Engineer: The target is a ChrR-like cupin domain-containing protein from Bacillales.

Target sequence: METENKHKLIKWEEMNWEPGIYENTEMSYLYEDEQGRLCFLVKLHPGSFIPMHDHPRREFAYLIKGDLILNENEVMKEGDFLTAGLAESHDVRTENGALLYVFIDYHVIRQRIVEIETTS

Starting nanobody sequence: QGQLVESGGGLVQPGGSLRLSCADAGDNFRFSILAWYRQAPGKERELVARIGFISVTDYADFVKGRFTISRDNAKSTLYLQMNSLKPEDTAMYYCAREDGGYYSGEFDYWGQGTRVTVSA

Backbone model:
Amino acid sequence: METENKHKLIKWEEMNWEPGIYENTEMSYLYEDEQGRLCFLVKLHPGSFIPMHDHPRREFAYLIKGDLILNENEVMKEGDFLTAGLAESHDVRTENGALLYVFIDYHVIRQRIVEIETTS
Amino acid sequence: QGQLVESGGGLVQPGGSLRLSCADAGDNFRFSILAWYRQAPGKERELVARIGFISVTDYADFVKGRFTISRDNAKSTLYLQMNSLKPEDTAMYYCAREDGGYYSGEFDYWGQGTRVTVSA
Repeated sequence: METENKHKLIKWEEMNWEPGIYENTEMSYLYEDEQGRLCFLVKLHPGSFIPMHDHPRREFAYLIKGDLILNENEVMKEGDFLTAGLAESHDVRTENGALLYVFIDYHVIRQRIVEIETTS
Repeated sequence: QGQLVESGGGLVQPGGSLRLSCADAGDNFRFSILAWYRQAPGKERELVARIGFISVTDYADFVKGRFTISRDNAKSTLYLQMNSLKPEDTAMYYCAREDGGYYSGEFDYWGQGTRVTVSA
């Protein structure tokens, strides 16, 4: 009997790494769906700096390895969780490198023409 | 910040095919959600298709398998393959790019459009 099991397992050694948005960073995409939910890993190499930025969509980050310094003096250590949304800006730096898991829900609007005005 | 330029529109008979292209000169093409919209005379602009970061797609119901959205990140180009065209597909077709932050599903950048006319 064939089962329709749609789970996906991505082995660490099979992950595809691409250059990230910021210098000295890499990204590996893990999951995306039609609703705009996105999961990925970010590898920050030693000495990486991500300039001050805002989060128009709420970002959920888990620090798998290493440590980060946020906004000059707030330390995020291995195992810590960070979430940031609109107007919750920070910059990010690491001396020794870091590995993050990141989830963002882009809330992509389902295709549909909606009439805003009603006639009566 | 890039500018989106559509091409590939034209006059075609019912049942025919066209391939639309959208070139993006910007730096962040592969870090964007991309879409095609269309606007027929006297109608509001409507979503045709959307494609995400790792090519997960979503199609408007009216497409019914006739169109295929795709992206080529190396060429910074978005495509729409349109097959089995019908007169009701006559419209101005626009490409769009979301650079994050759009809870309502609005896109930041739009092209000038390319016209598709399907008539006997």

All structures and binding outcomes here are computed estimates, and none has been tested experimentally.

Tell me whether p.Arg30His affects how the binder binds the target.

Analyst: It seems to: predicted binding weakens. In the binder's CDR1, Arg30 forms a salt bridge with target Glu18 and a hydrogen bond to the backbone of target Pro19. Histidine is shorter and mostly uncharged, so it probably cannot do both, though this candidate's placement is too uncertain to tell. The starting sequence remains the running best.

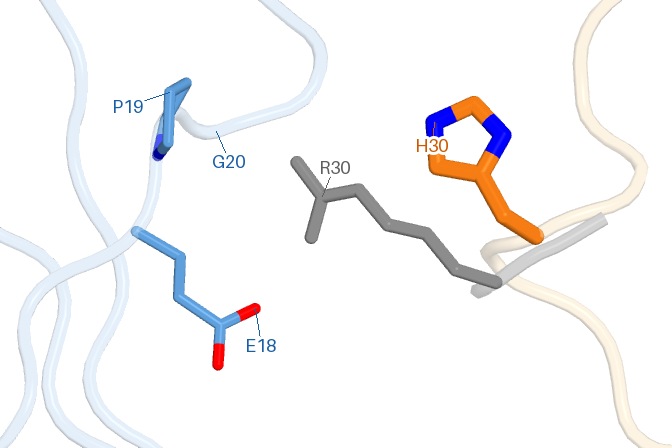
The p.Arg30His swap, with the old side chain in gray, the new one in orange, and target Glu18, Pro19 and Gly20 in blue. These views use one predicted model apiece and draw its polar contacts as dashes; the text counts only contacts that most of the models share.

Engineer: How does p.Phe31Val fare compared with the running best?

Analyst: It is predicted to fare worse. Phe31, also in CDR1, rests against target Gly20, Ile21 and Met27. The valine candidate cannot be placed reliably, but a small branched side chain would plausibly leave much of that nonpolar patch uncovered.

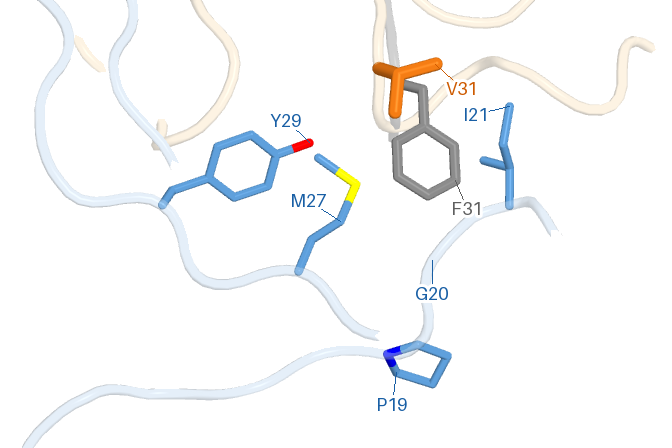
The p.Phe31Val swap, with target Gly20, Ile21 and Met27.

Engineer: Assume p.Glu98Phe is introduced. Is binding predicted to drop?

Analyst: No, it's predicted to rise, and this candidate becomes the running best. Glu98 in CDR3 has no lasting partner, whereas phenylalanine lies against target Ile109. The binder also shifts, and its Asp108 gains a salt bridge with target Arg57. The benefit could come from the hydrophobic contact, the repositioning or both.

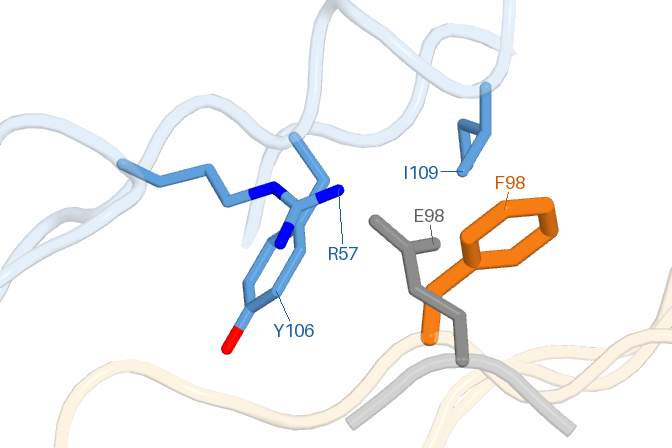
The p.Glu98Phe swap, with target Arg57, Tyr106 and Ile109.

Engineer: Tell me whether p.Gly100Leu affects binding.

Analyst: It seems to: modelled binding improves, so the swap is carried forward with Phe98. Gly100 in CDR3 only grazes target Pro56 and Tyr106. Leucine reaches Ile104 on a target strand, and binder Arg50 gains contact with target Tyr106. A nonpolar side chain probably covers surface that glycine leaves open.

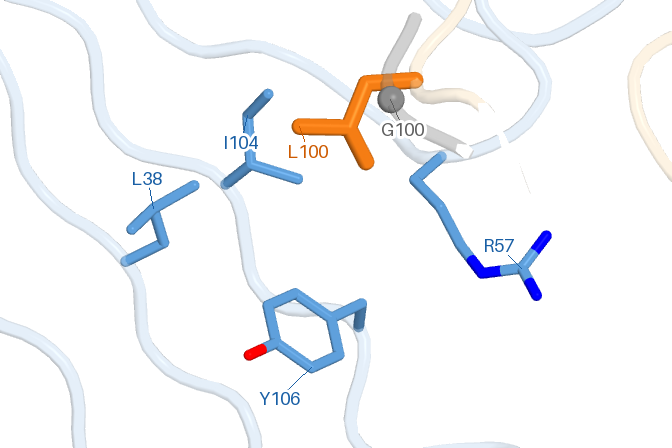
The p.Gly100Leu swap, with target Leu38, Ile104 and Tyr106.

Engineer: How does p.Val56Tyr compare with the running best?

Analyst: It fares far worse in the predictions. Val56 in CDR2 sits against target Glu32, Asp33 and Glu34. Tyrosine keeps those neighbors and adds a hydrogen bond to the Glu34 backbone, but the binder moves. Despite new contacts elsewhere, binder Arg50 loses its hold on target Glu34 and Tyr106, and binder Leu100 leaves target Ile104. The ring may be too bulky for this spot.

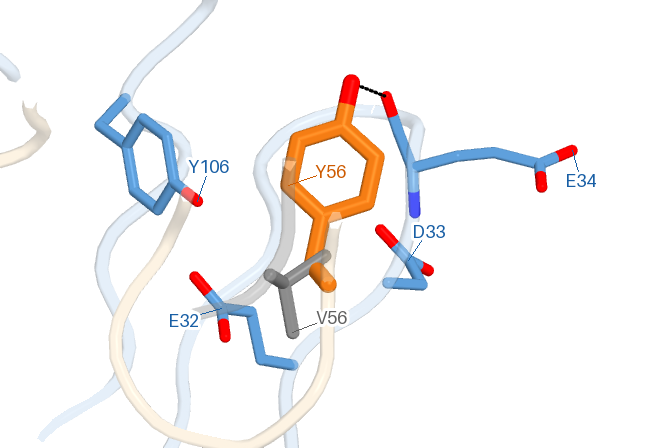
The p.Val56Tyr swap, with target Glu32, Asp33, Glu34 and Tyr106.

Engineer: With p.Ile33Ala, is binding predicted to drop?

Analyst: No, it's predicted to stay about level, and Ile33 is retained. This CDR1 isoleucine leans on target Tyr106, while alanine just brushes target Ile109. Binder Arg50 and Leu100 lose contact with target Tyr106 and Ile104, respectively, but binder Tyr37 and Arg45 pick up target Val114, which may compensate.

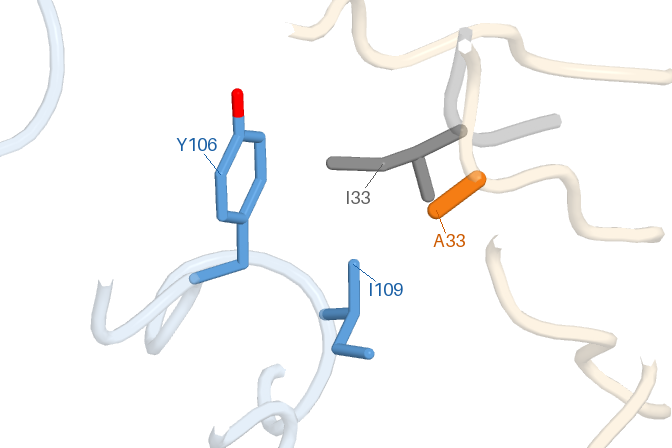
The p.Ile33Ala swap, with target Tyr106 and Ile109.

Engineer: Does p.Val56Lys affect how the binder binds?

Analyst: It seems to: predicted binding weakens sharply. Lysine lies along target Glu32, Asp33 and Glu34 just as valine does, so the contacts don't explain the loss. A positive charge might look suited to that acidic stretch, yet no salt bridge appears. Partly burying an unpaired charge is one possible cost.

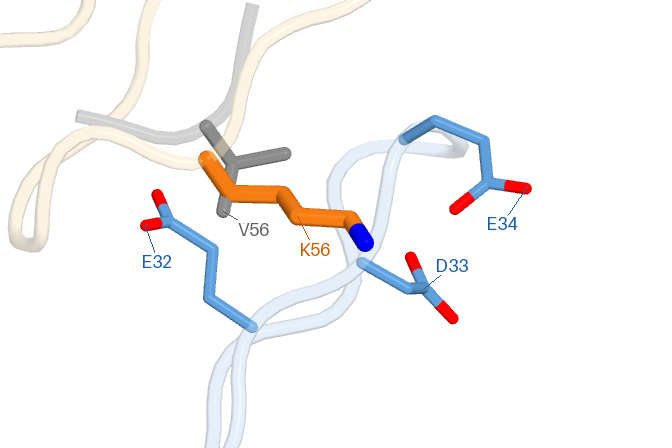
The p.Val56Lys swap, with target Glu32, Asp33 and Glu34.

Engineer: How does p.Val56Arg fare against the target?

Analyst: It is predicted to fare far worse than the running best. Arginine touches target Glu32 and Asp33 but gives up Glu34. The binder shifts, breaking the salt bridge from its Asp58 to target Arg110 and separating its Arg50 and Leu100 from target Tyr106 and Ile104. Tyrosine, lysine and arginine are all larger than valine, which suggests that room is limited here.

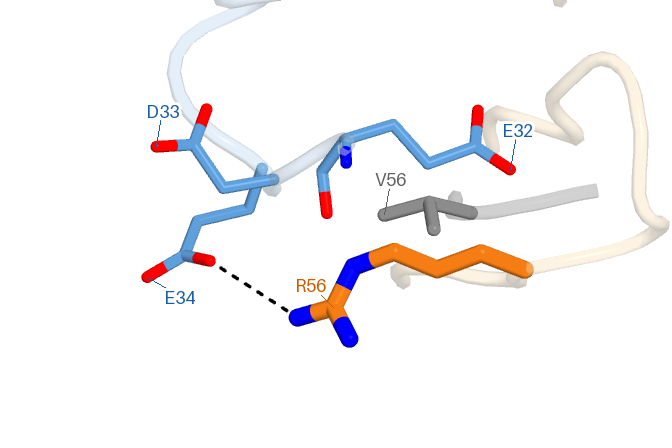
The p.Val56Arg swap, with target Glu32, Asp33 and Glu34.

Engineer: Assume p.Phe53Trp is introduced. Is binding expected to fall?

Analyst: Yes, it's expected to fall. Phe53 in CDR2 nestles among target Tyr29, Glu32, Leu38 and Tyr106. Tryptophan preserves the backbone hydrogen bond to Glu32, but its side chain trades Glu32 and Tyr106 for target Met27 and Phe40. The smaller ring apparently fits this site better.

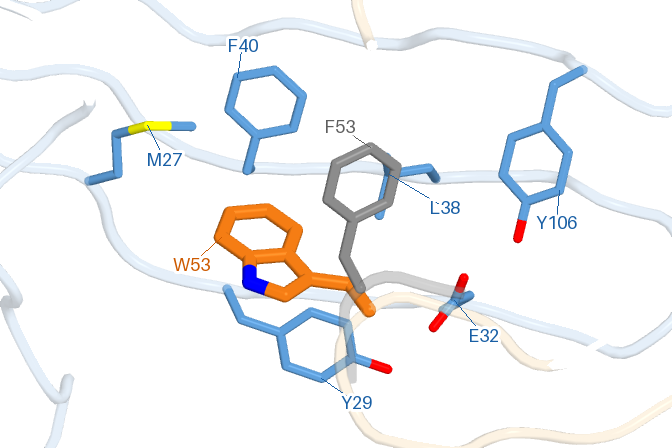
The p.Phe53Trp swap, with target Met27, Tyr29, Leu38, Phe40 and Tyr106.

Engineer: Tell me whether p.Leu100Pro changes binding.

Analyst: It seems to: computed binding weakens, so Leu100 stays. Leucine meets target Ile104, whereas proline meets target Tyr106. Proline has less reach and restricts the backbone, and either property might disturb the fit of CDR3.

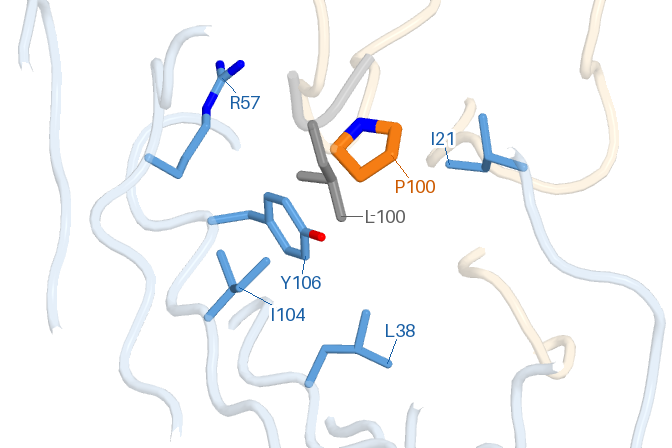
The p.Leu100Pro swap, with target Leu38, Ile104 and Tyr106.

Engineer: Briefly, how does p.Asp58Glu compare with the running best?

Analyst: It is predicted to fare about equally and isn't carried forward. Both acids at this CDR2 position form a salt bridge with target Arg110. That long, flexible partner can probably accommodate glutamate's extra length.

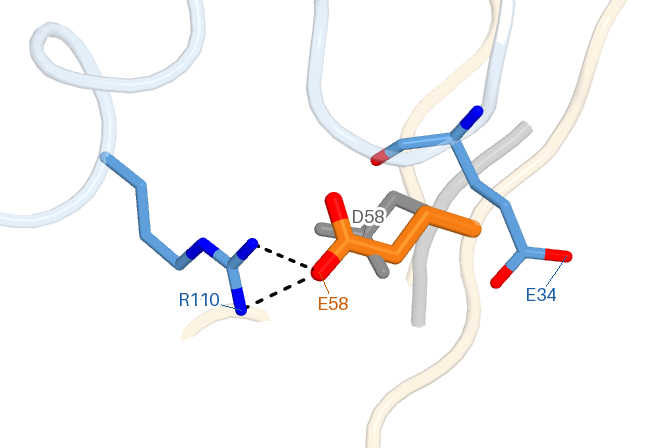
The p.Asp58Glu swap, with target Glu34 and Arg110.

Engineer: Suppose the swap is p.Phe98Leu. Is binding predicted to drop?

Analyst: Yes, it's predicted to drop. Leucine loses phenylalanine's contact with target Ile109 and only skims target Arg57. Being hydrophobic is apparently not enough at this position, and the ring's shape or reach may matter.

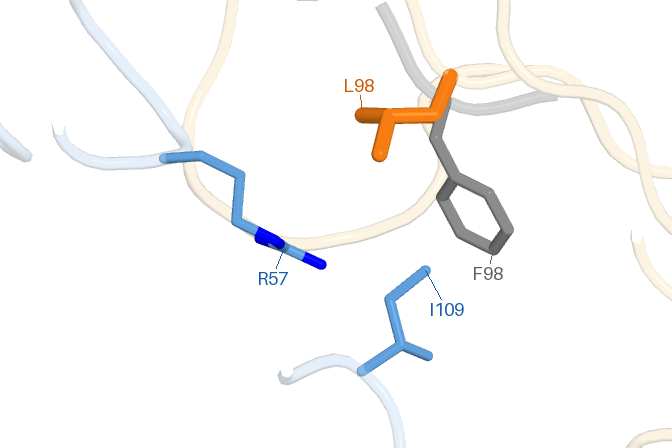
The p.Phe98Leu swap, with target Arg57 and Ile109.

Engineer: Does p.Phe31Pro affect binding to the target?

Analyst: It seems to: modelled binding weakens. The contacts with target Gly20, Ile21 and Met27 disappear, leaving a glancing touch on target Tyr29. Together with the valine candidate, this suggests that the patch needs a large side chain to cover it.

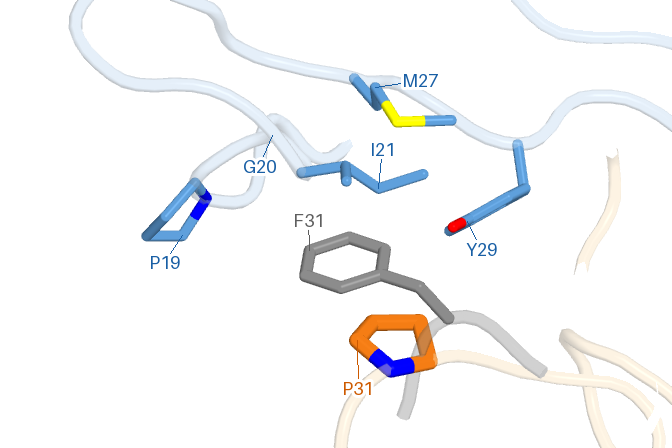
The p.Phe31Pro swap, with target Gly20, Ile21, Met27 and Tyr29.

Engineer: How does the p.Phe98Gly candidate fare?

Analyst: Its predicted binding about equals that of the running best, which keeps Phe98. Glycine loses target Ile109, and the binder resettles. Its Arg30 and Phe31 gain target Tyr29, its Arg50 exchanges target Glu34 and Tyr106 for Val108, and its Ile33 leaves target Tyr106. The new arrangement may make up for the missing ring in a way the leucine candidate does not.

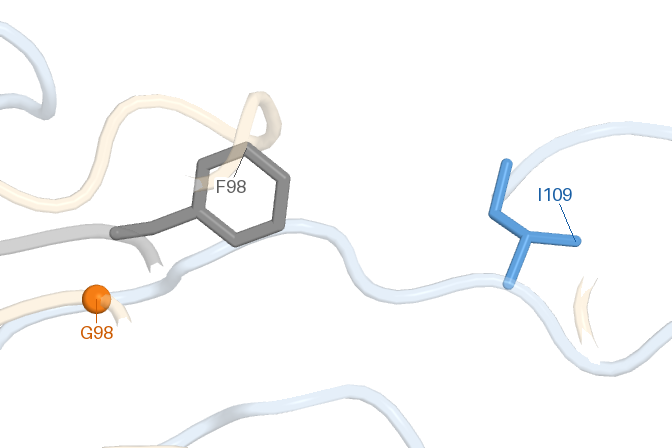
The p.Phe98Gly swap, with target Ile109.

Engineer: Assume p.Ile54Arg is introduced. Is binding predicted to weaken?

Analyst: Yes, it's predicted to weaken. Ile54 in CDR2 lies against target Tyr29 and Glu32. Arginine keeps Tyr29 and the backbone hydrogen bond to Glu32, and adds a salt bridge with target Glu18. However, it loses the packing against Glu32, and binder Phe53 moves from target Tyr29 and Tyr106 to Met27. The charge pair probably doesn't repay that disruption.

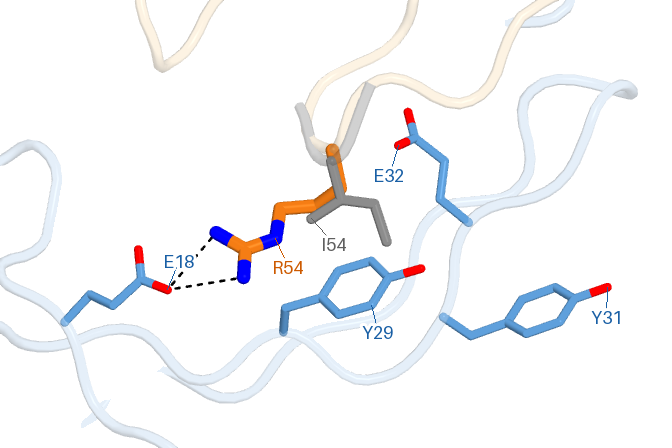
The p.Ile54Arg swap, with target Glu18, Tyr29 and Glu32.

Engineer: Tell me whether p.Ile33Leu affects binding.

Analyst: It doesn't appear to in the predictions, so Ile33 stays. Both isomers contact target Tyr106. Binder Arg50 loses that tyrosine, and binder Leu100 moves from target Ile104 to Phe40, while binder Val56 and Asp99 gain backbone hydrogen bonds to target Glu32 and Tyr106, respectively. As with alanine, gains and losses seem to balance.

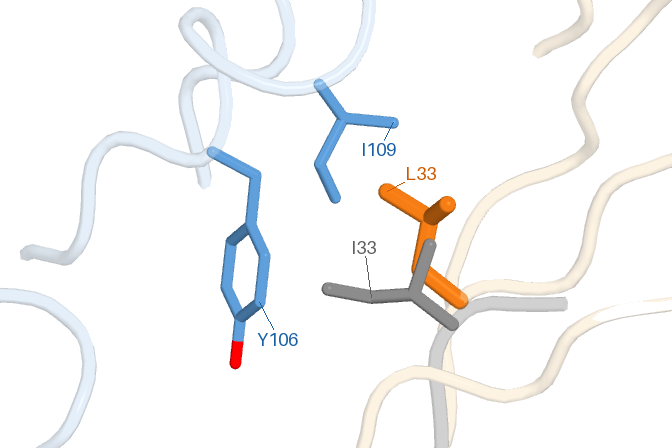
The p.Ile33Leu swap, with target Tyr106 and Ile109.

Engineer: How does p.Tyr102Lys fare compared with the running best?

Analyst: It is predicted to fare about equally, and Tyr102 is kept. This CDR3 tyrosine rests on target Ile21 and Tyr22, with a backbone hydrogen bond to Tyr22. Lysine instead bonds backbone to backbone with target Asp54. The binder's loop may have alternative resting places of similar value.

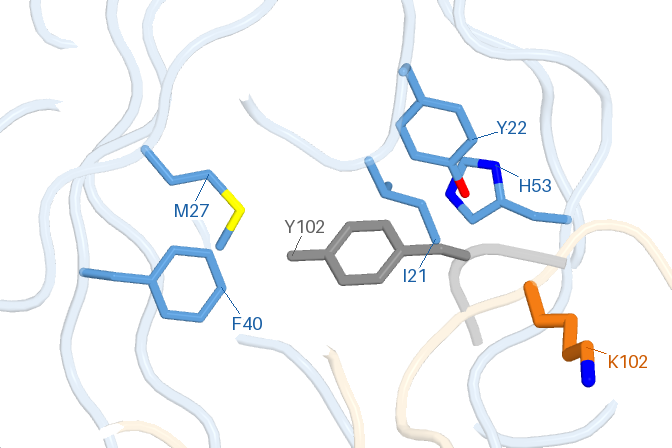
The p.Tyr102Lys swap, with target Ile21, Tyr22 and His53.

Engineer: With p.Asp58Tyr, is binding predicted to drop?

Analyst: No, it's predicted to rise, making this candidate the running best. Tyrosine gives up the salt bridge with target Arg110 and makes only faint contact with target Glu34, so the contacts don't account for the gain. Removing a negative charge near Glu34 might help, which would fit glutamate doing no better than aspartate.

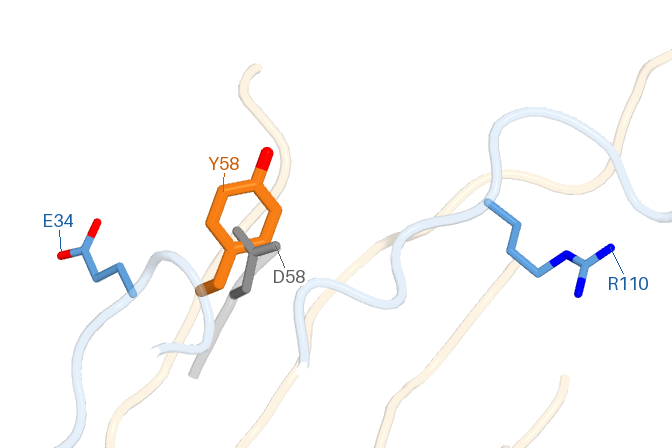
The p.Asp58Tyr swap, with target Glu34 and Arg110.

Engineer: Which candidate ranks highest overall?

Analyst: The one carrying p.Glu98Phe + p.Gly100Leu + p.Asp58Tyr. It is predicted to bind far better than the starting nanobody, with moderate confidence in its modelled interface.

Its sequence: QGQLVESGGGLVQPGGSLRLSCADAGDNFRFSILAWYRQAPGKERELVARIGFISVTYYADFVKGRFTISRDNAKSTLYLQMNSLKPEDTAMYYCARFDLGYYSGEFDYWGQGTRVTVSA

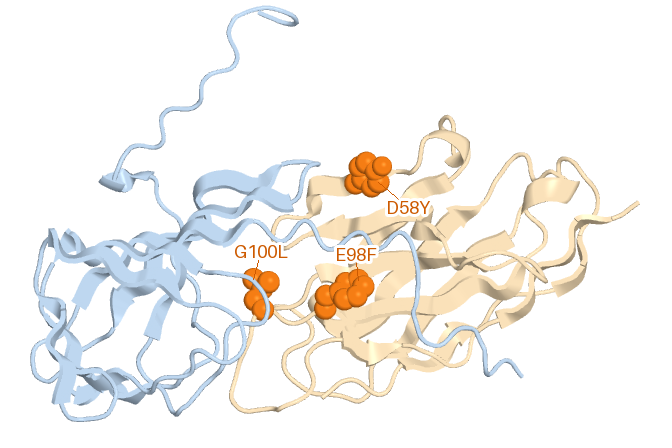
The final complex, with the target in pale blue, the binder in pale orange and the side chains that differ from the start as orange spheres.

Engineer: What does this target want from a binder?

Analyst: The predictions favor closely fitted nonpolar side chains, supported by salt bridges. In CDR1, they favor a long, positive Arg30 for target Glu18 and an aromatic Phe31 over target Gly20, Ile21 and Met27. In CDR2, they favor Phe53 among target Tyr29, Leu38 and Tyr106, an aliphatic Ile54 beside it, and a compact Val56 against target Glu32 to Glu34. Binder Arg50 also engages target Glu34, Tyr106 and Ile109, binder Phe107 meets target Asp54 and Pro56, and binder Asp108 pairs with target Arg57, though no swap tests those positions.

Phe98, Leu100 and an uncharged Tyr58 each improve predicted binding, yet none has a firm target contact in the final model, so they may act partly through loop shape or positioning. Glycine does about as well at binder position 98, and positions 33 and 102 tolerate the alternatives tried.

The predictions most strongly disfavor large side chains at binder position 56, even positive ones facing the acidic stretch. They also argue against shrinking Arg30 or Phe31, enlarging Phe53, and placing arginine at 54, leucine at 98 or proline at 100. On this surface, they favor preserving the packing over adding a salt bridge or hydrogen bond that disturbs it.